Fitting a Minibinder to a Bacterial Antitoxin

How do you grip a surface that is both oily and charged? Our target, a bacterial antitoxin, offers two helical stretches in which leucines and other nonpolar residues lie among charged ones, mostly acidic in the first stretch and basic in the second. A binder has to cover the nonpolar patches while leaving those charges a partner or access to water.

Here is the target: MELNIRPSADLRNKYNEISKQCRETREAVIITVNGRGDTAVLGLQDYKQMKAELELLRTLAEAEDDVKSGRVGSMQESLDRLRESLVNRKNENV

And here is our starting binder, 84 residues in three helices: SSEAFEEFKETKKIFIPLVKEKKLIKDKEHAAAVLKFYLDELEEVVEEVEEDPNLSNEEIEEVYDEMLDFFDELEEDLKILANQ

Here is the predicted structure of the unmutated complex.
């Protein structure tokens, strides 16, 4: 039976079970100390995904400010610059 | 392809469902902001690919081509979302 809440002794004695549970459920496991939640264990992929989502939302909030201030660019211009940059990198060969 | 760029692609796969679910792409300016976010993060990945001792120059150039393909596809997705 998998539980999302485990005593701290399980970190010492059942780490592999906790790691597997994090990967399979895609949810945090809460570690208790003296019956109180103390620590959350989360799979590395889910942590990275959470960070990426927060960074996207922050960037979009900043983009809203840029749009209101007239600091706008275009996707086509940005992609053309990427294409030029990568072609130049291929041609340098050093 | 390189491990660094594969991680980049996997980390960013969540963006399309998220921006659709949260209705974050209102117009072309917001679509450009999402693209800019991806491009800003790609700069570090390019450096990691170029500095990877396990990649030949030919493998690095292949990764550049994969980057272009990824961003071509991303642009198409963002254009569709921006017109909704």
């Amino acid at each position: 039976m998998e539980l999302n809440i485990r005593p701290s002794a399980d970190l010492r004695n059942k780490y592999n079970e906790i790691s597997k549970q994090c990967r399979e459920t895609r949810e945090a496991v809460i570690i208790t100390v003296n019956g109180r939640g103390d620590t959350a264990v989360l799979g590395l992929q889910d942590y990275k995904q959470m960070k990426a989502e927060l960074e996207l939302l922050r960037t979009l909030a900043e983009a809203e400010d840029d749009v209101k201030s007239g600091r706008v660019g275009s996707m086509q211009e940005s992609l053309d610059r990427l294409r030029e940059s990568l072609v130049n990198r291929k041609n340098e060969n050093v | 392809s390189s491990e660094a760029f594969e991680e980049f692609k996997e980390t960013k796969k969540i963006f399309i469902p998220l921006v659709k679910e949260k209705k974050l792409i209102k117009d072309k300016e917001h679509a450009a902001a999402v693209l800019k976010f991806y491009l800003d993060e790609l700069e570090e990945v390019v450096e990691e690919v170029e500095e990877d001792p396990n990649l030949s120059n030919e493998e690095i150039e292949e990764v550049y081509d994969e980057m272009l393909d990824f961003f071509d596809e991303l642009e198409e997705d963002l254009k569709i979302l921006a017109n909704q």

Every structure and outcome we discuss comes from computation, with no affinity measured.

Binder L18, in the first helix, touches target E53, and binder F37, in the second, lies against target E55 and T59. Would you call L18I with F37H affinity-enhancing, affinity-reducing or neutral? Strongly enhancing, by prediction. I18 adds target L56, while H37 touches target T59, E62 and A63 and hydrogen-bonds to D66. A polar ring plausibly suits this acidic neighbourhood, though we cannot divide the credit. Both replacements carry forward in the best design so far.

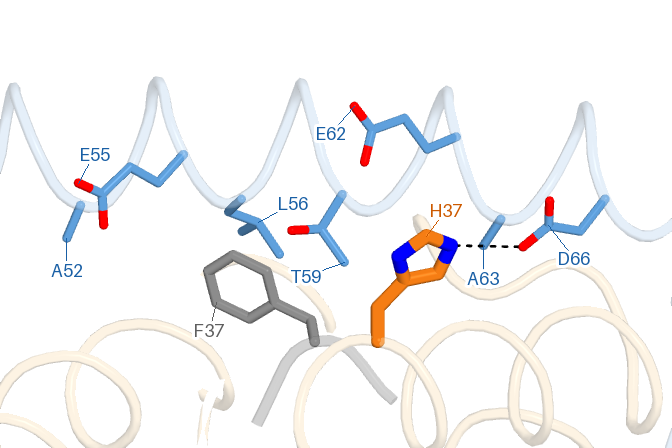
F37H near target T59, E62, A63 and D66, with the old side chain gray, the new one orange and target residues blue. Here and below, any dashes link polar atoms that lie close in one sampled model; the text counts only contacts that most of the models share.

Binder A32 touches target S74, and binder H37 bonds to target D66. In the third helix, D65 pairs with target K90, and L68 meets target L82, R83 and L86. Do A32T, H37Y, D65E and L68R together hurt or help? They hurt predicted binding badly and are dropped. No reliable bound arrangement emerges, so contacts cannot explain it, although arginine beside target R83 might be repelled.

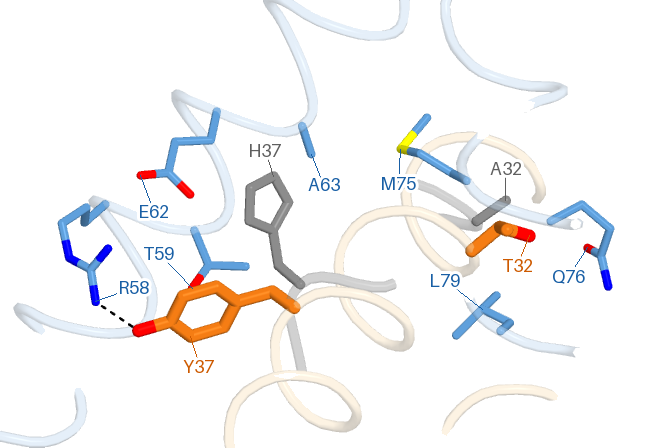
H37Y and A32T, with target T59, E62, A63 and M75.

Binder V19 touches target L56, and binder A33 touches target A63. The binder's V34 grazes target T59, L60 and A63, and its D65 pairs with target K90. Do V19W, A33T, V34K and D65S render the binder less effective? Yes, far less in the prediction, so none is kept. The binder cannot be placed with confidence. Perhaps larger side chains, one charged, crowd a close nonpolar fit.

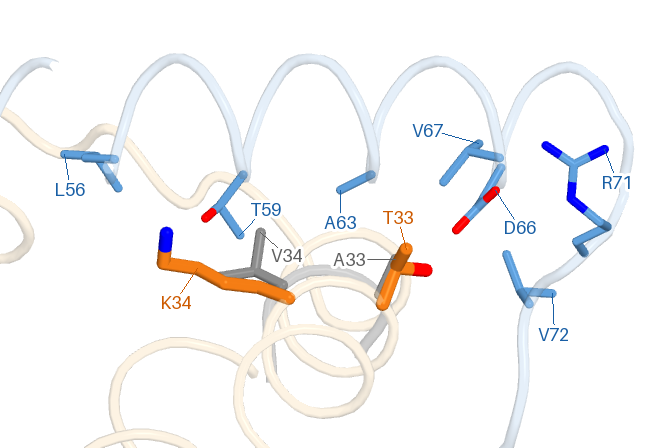
A33T and V34K, with target L56, T59, A63 and D66.

Binder L78, late in the third helix, rests on target M75. Can you tell me whether L78F improves or worsens binding? Neither; the prediction looks neutral, and leucine stays. The ring meets the same methionine, apparently exchanging one adequate nonpolar contact for another.

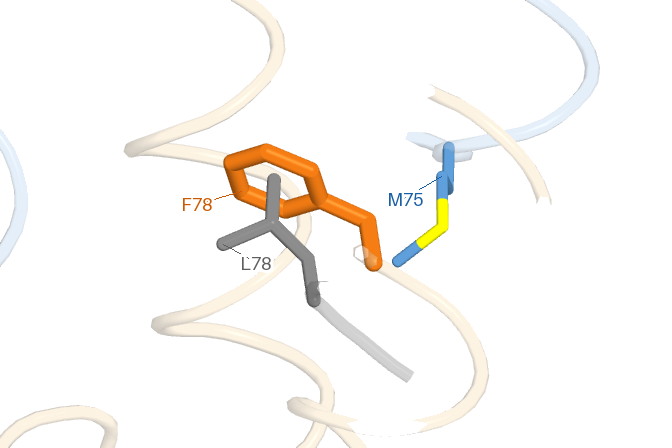
L78F beside target M75.

Binder V46, in the second helix, touches target R89. Is binding lower or higher after V46M? Essentially the same, as computed, so valine remains. Methionine reaches target L86 as well as R89, but contacts come and go elsewhere, which may cancel any benefit.

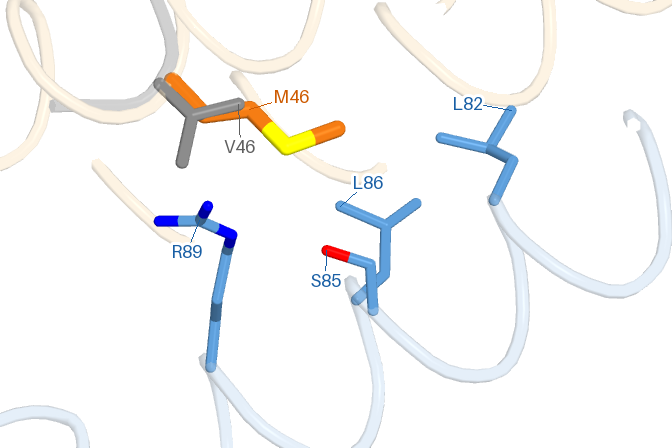
V46M near target L86 and R89.

Binder E10 grazes target Q45 and K48, while binder H30 bonds to the backbone of target L60 and touches A63 and E64. Binder V34 brushes target T59, L60 and A63, and binder M67 just reaches target L86. How would you categorise E10D, H30Y, V34Y and M67F together? As sharply reducing predicted affinity, so we discard them. D10 has no stable partner, and Y30 touches target E64 and V67 without the backbone bond. Y34 meets target L56, T59 and L60, and F67 meets target L86. The bulky rings may disturb the fit, but no single culprit is isolated.

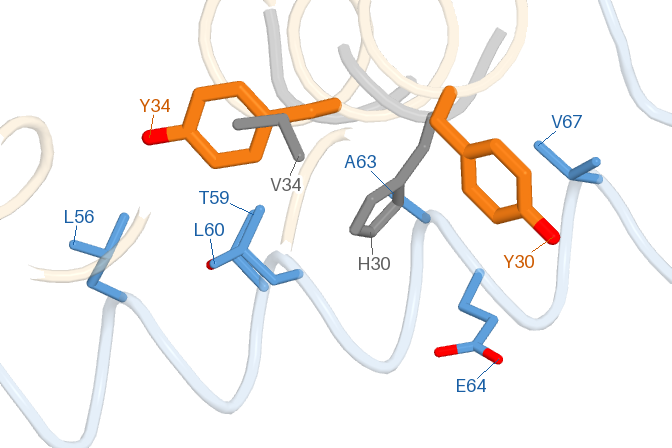
H30Y and V34Y, with target L56, T59, L60, E64 and V67.

Binder A32, early in the second helix, sits against target S74. Would you say A32N hurts or helps? It hurts modelled binding, and alanine stays. Asparagine touches target M75, while binder L35 and L42 lose target L79 and L82 respectively. A larger polar group that gains no hydrogen bond to the target probably fits poorly here.

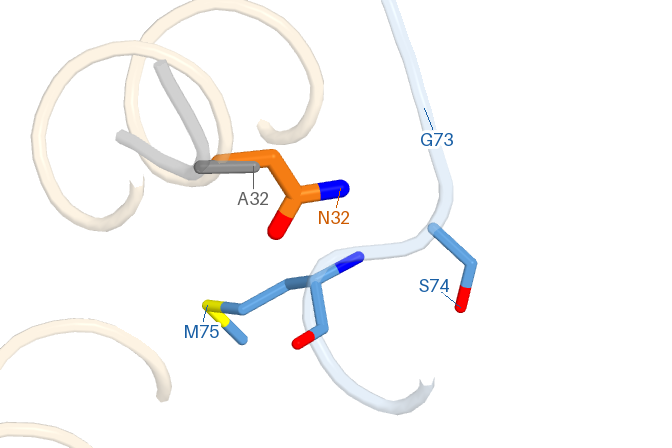
A32N beside target G73, S74 and M75.

Binder Y38 touches target T59. Along the third helix, E61 touches target K90, F71 covers target L79 and L82, and L78 meets target M75. Do Y38F, E61N, F71L and L78F make the binder less effective? No, more effective by prediction, and this mutant becomes the best design so far. F38 and F78 keep the old partners, N61 adds hydrogen bonds to the side chain and backbone of target N93, and L71 adds target R83. Since L78F alone is neutral, the gain probably involves the other replacements, though we cannot say which.

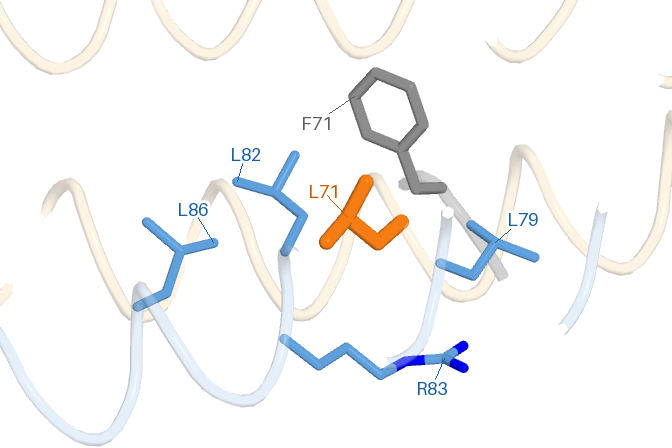
F71L among target L79, L82, R83 and L86.

Binder N57 bonds through its backbone to target N93, the hydrogen-bond partner of binder N61 too. Do N57D and N61D improve or worsen binding? Neither, as modelled, and both asparagines stay. D57 keeps the backbone bond and touches target V94, while D61 only skims target K90 and N93. The bonds made by binder N61 may therefore matter less than they appear to.

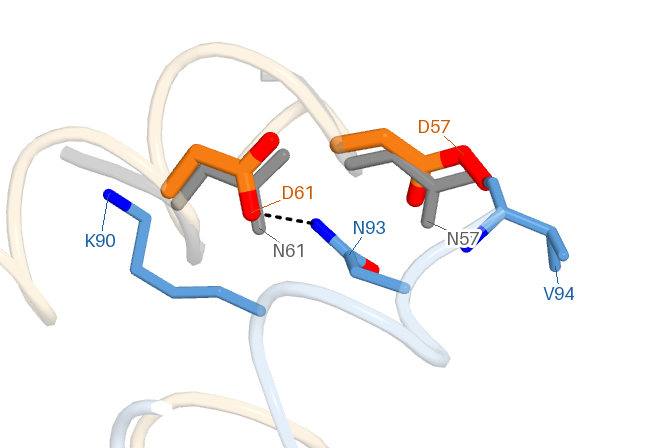
N61D and N57D near target K90, N93 and V94.

Binder E29 touches target V67 and V72, and binder H30 bonds to the target's L60 backbone. Binder A32 grazes target G73 and M75, and binder N61 bonds to target N93. Is binding lower or higher after E29I, H30V, A32I and N61T? Lower, by prediction, so we keep none. I29 retains only target V67, V30 meets target E64 without the backbone bond, I32 meets target M75, and T61 still bonds to target N93. Binder K26 also loses its salt bridge to target E64. Lost polar contacts or crowding at binder position 32 could be responsible.

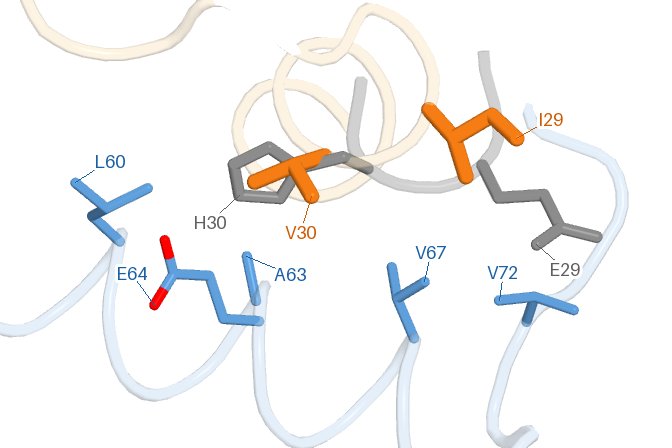
H30V and E29I, with target L60, E64, V67 and V72.

Binder L68 lies against target R83 and L86. Is L68M affinity-enhancing, affinity-reducing or neutral? Neutral in the calculation, so leucine remains. Methionine keeps only target L86, which suggests that covering this leucine with a nonpolar chain is enough.

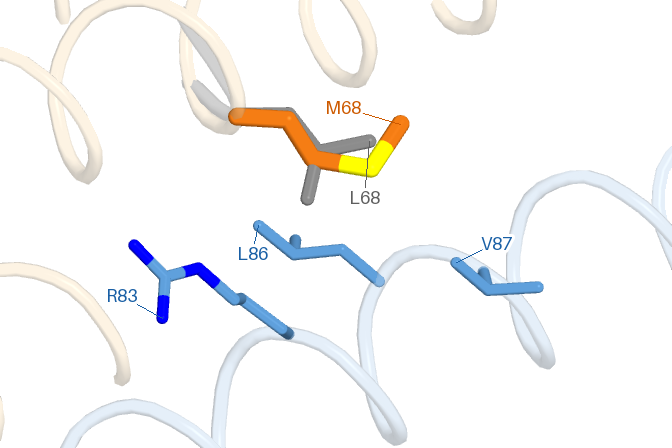
L68M near target R83, L86 and V87.

Binder H30 bonds to the target's L60 backbone and touches its A63, while binder Y64 lies along target L86, R89 and K90. Do H30R and Y64R hurt or help? Neither, the prediction says, and they are set aside. R30 forms a salt bridge with target E64 and touches V67, while binder K26 loses its own bridge. R64 keeps the tyrosine's partners, perhaps because arginine's long stem can stand in for a ring.

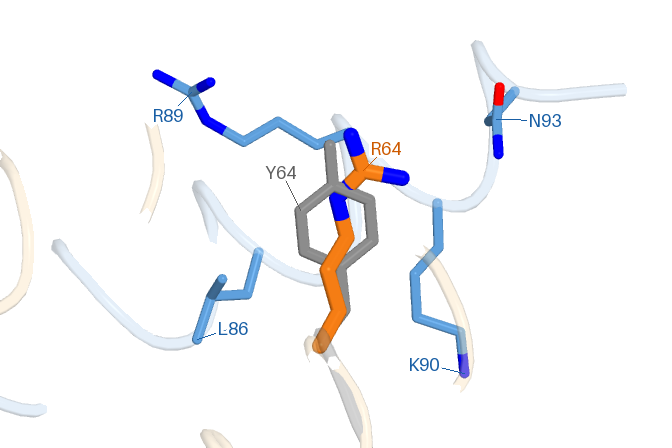
Y64R with target L86, R89, K90 and N93.

Binder N61 touches target K90 and hydrogen-bonds to N93. Does N61W render the binder less effective? No; it is predicted to be equally effective, and asparagine stays. Tryptophan touches only target K90, so the side chain's bonds to target N93 seem dispensable.

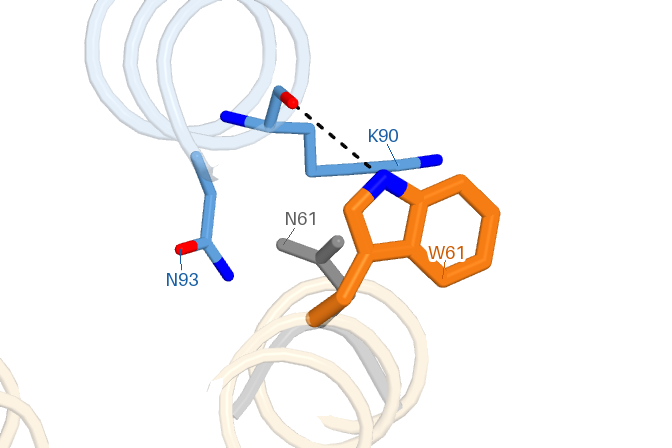
N61W beside target K90 and N93.

Binder A32 brushes target G73 and M75, and binder V46 touches target R89. Can you tell whether A32S with V46I improves or worsens binding? The computed result looks neutral, and neither is adopted. Serine bonds to the backbone of target G73 and M75, and isoleucine adds target L86. Serine is probably small enough to fit, but its bonds may only repay the cost of leaving water.

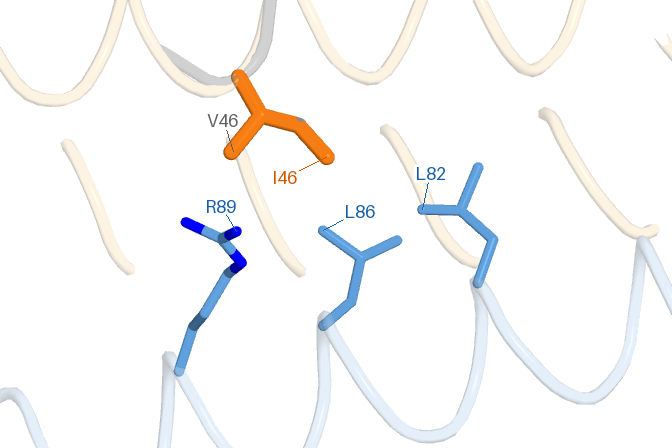
V46I near target L82, L86 and R89.

Binder L71 touches target L79, L82 and R83. Is binding lower or higher after L71V? Essentially unchanged in the model, so leucine stays. The shorter valine reaches only target R83, but binder E43 gains a hydrogen bond to target S85 and a salt bridge to R89, which may compensate.

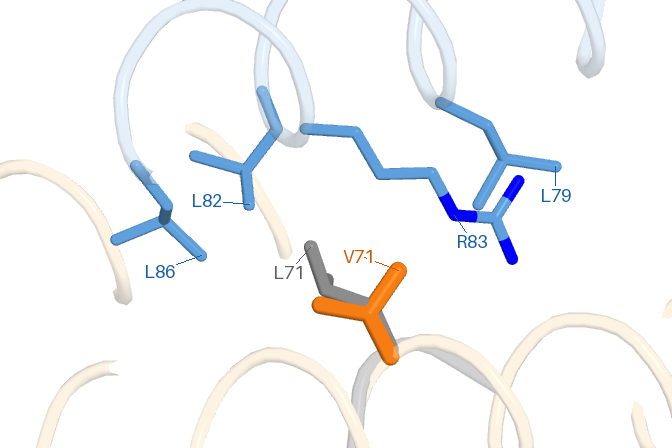
L71V among target L79, L82, R83 and L86.

Binder F15, in the first helix, touches target A52, E55 and L56, and binder D72 pairs with target R83. Into which category do F15W and D72E fall together? Predicted affinity-neutral, and we keep neither. Tryptophan adds target T59 and a hydrogen bond to the target's A52 backbone, while E72 finds no lasting partner. A gain and a loss may cancel, or both may be small.

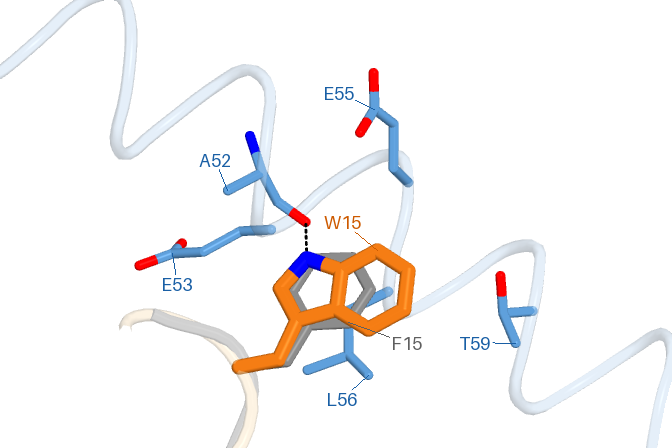
F15W with target A52, E55, L56 and T59.

Binder Y64 rests along target L86, R89 and K90. Does Y64F hurt or help? Neither, by prediction, and tyrosine remains. Phenylalanine keeps the same partners, so the hydroxyl group seems to contribute little.

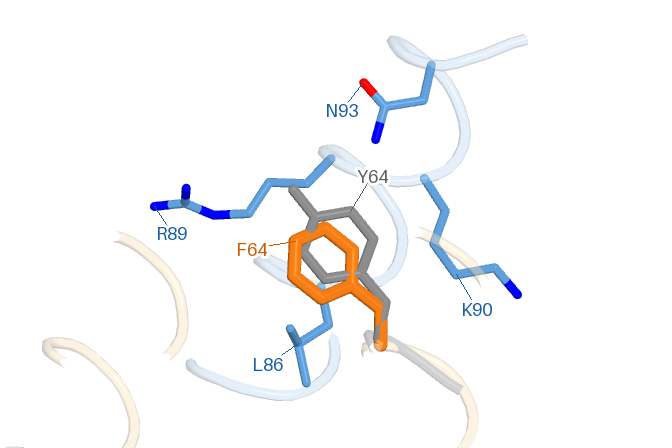
Y64F near target L86, R89, K90 and N93.

Binder F15 lays its ring against target A52, E55 and L56. Does F15Q render the binder less effective? No, it is predicted to be more effective, and we keep it. Glutamine still touches target A52 and L56, leaves E55, and hydrogen-bonds to the A52 backbone. Elsewhere, binder E75 gains a bond to target Q76. Tryptophan makes the same backbone bond in a neutral mutant, so that bond may not be the whole reason. A slimmer, polar side chain may also sit more comfortably by this acidic stretch.

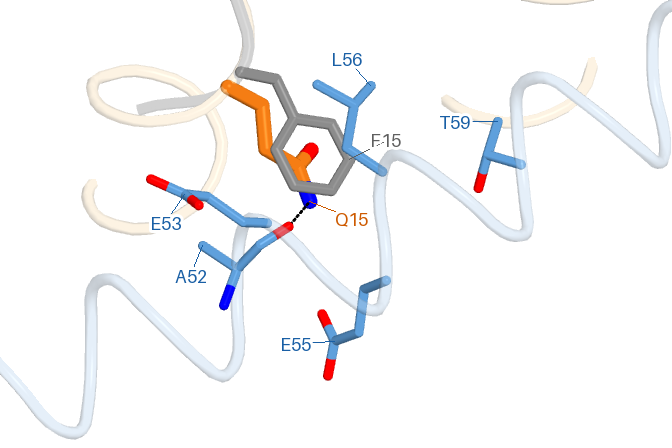
F15Q with target A52, E53, E55 and L56.

That mutant is the best overall, carrying F15Q, L18I, F37H, Y38F, E61N, F71L and L78F. It is predicted to bind far better than the starting design, and its interface is modelled with confidence.

Its sequence is: SSEAFEEFKETKKIQIPIVKEKKLIKDKEHAAAVLKHFLDELEEVVEEVEEDPNLSNEEINEVYDEMLDFLDELEEDFKILANQ

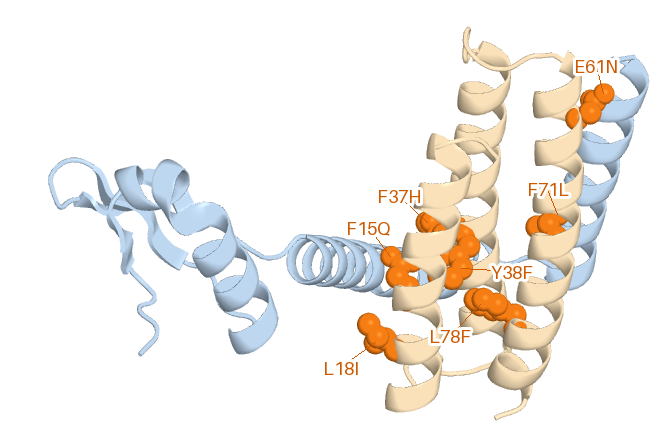
The whole final complex, with the target pale blue, the binder pale orange and side chains that differ from the start as orange spheres.

So what does this target want? Along its acidic helix, the predictions favor hydrogen-bonding side chains set among nonpolar ones. Binder Q15 and H30 reach the target backbone at A52 and L60, binder H37 reaches target D66, and binder I18 and V19 cover target L56. Of these, only Q15 shows its benefit in isolation. Along the basic helix, the favored design covers target M75, L79, L82 and L86 with binder L35, L39, Y64, L68, L71 and F78, while the binder's acidic E50, D65 and D72 pair with target R89, K90 and R83.

And what should you avoid? The predictions favor keeping binder position 32 as small as alanine or serine. They also caution against bulk or charge at binder positions 33 and 34, arginine at 68, and tyrosine or valine at 30, though those warnings come only from combined replacements. Binder positions 46, 61, 64, 71 and 78 tolerate some variety, and an extra contact there need not mean stronger predicted binding.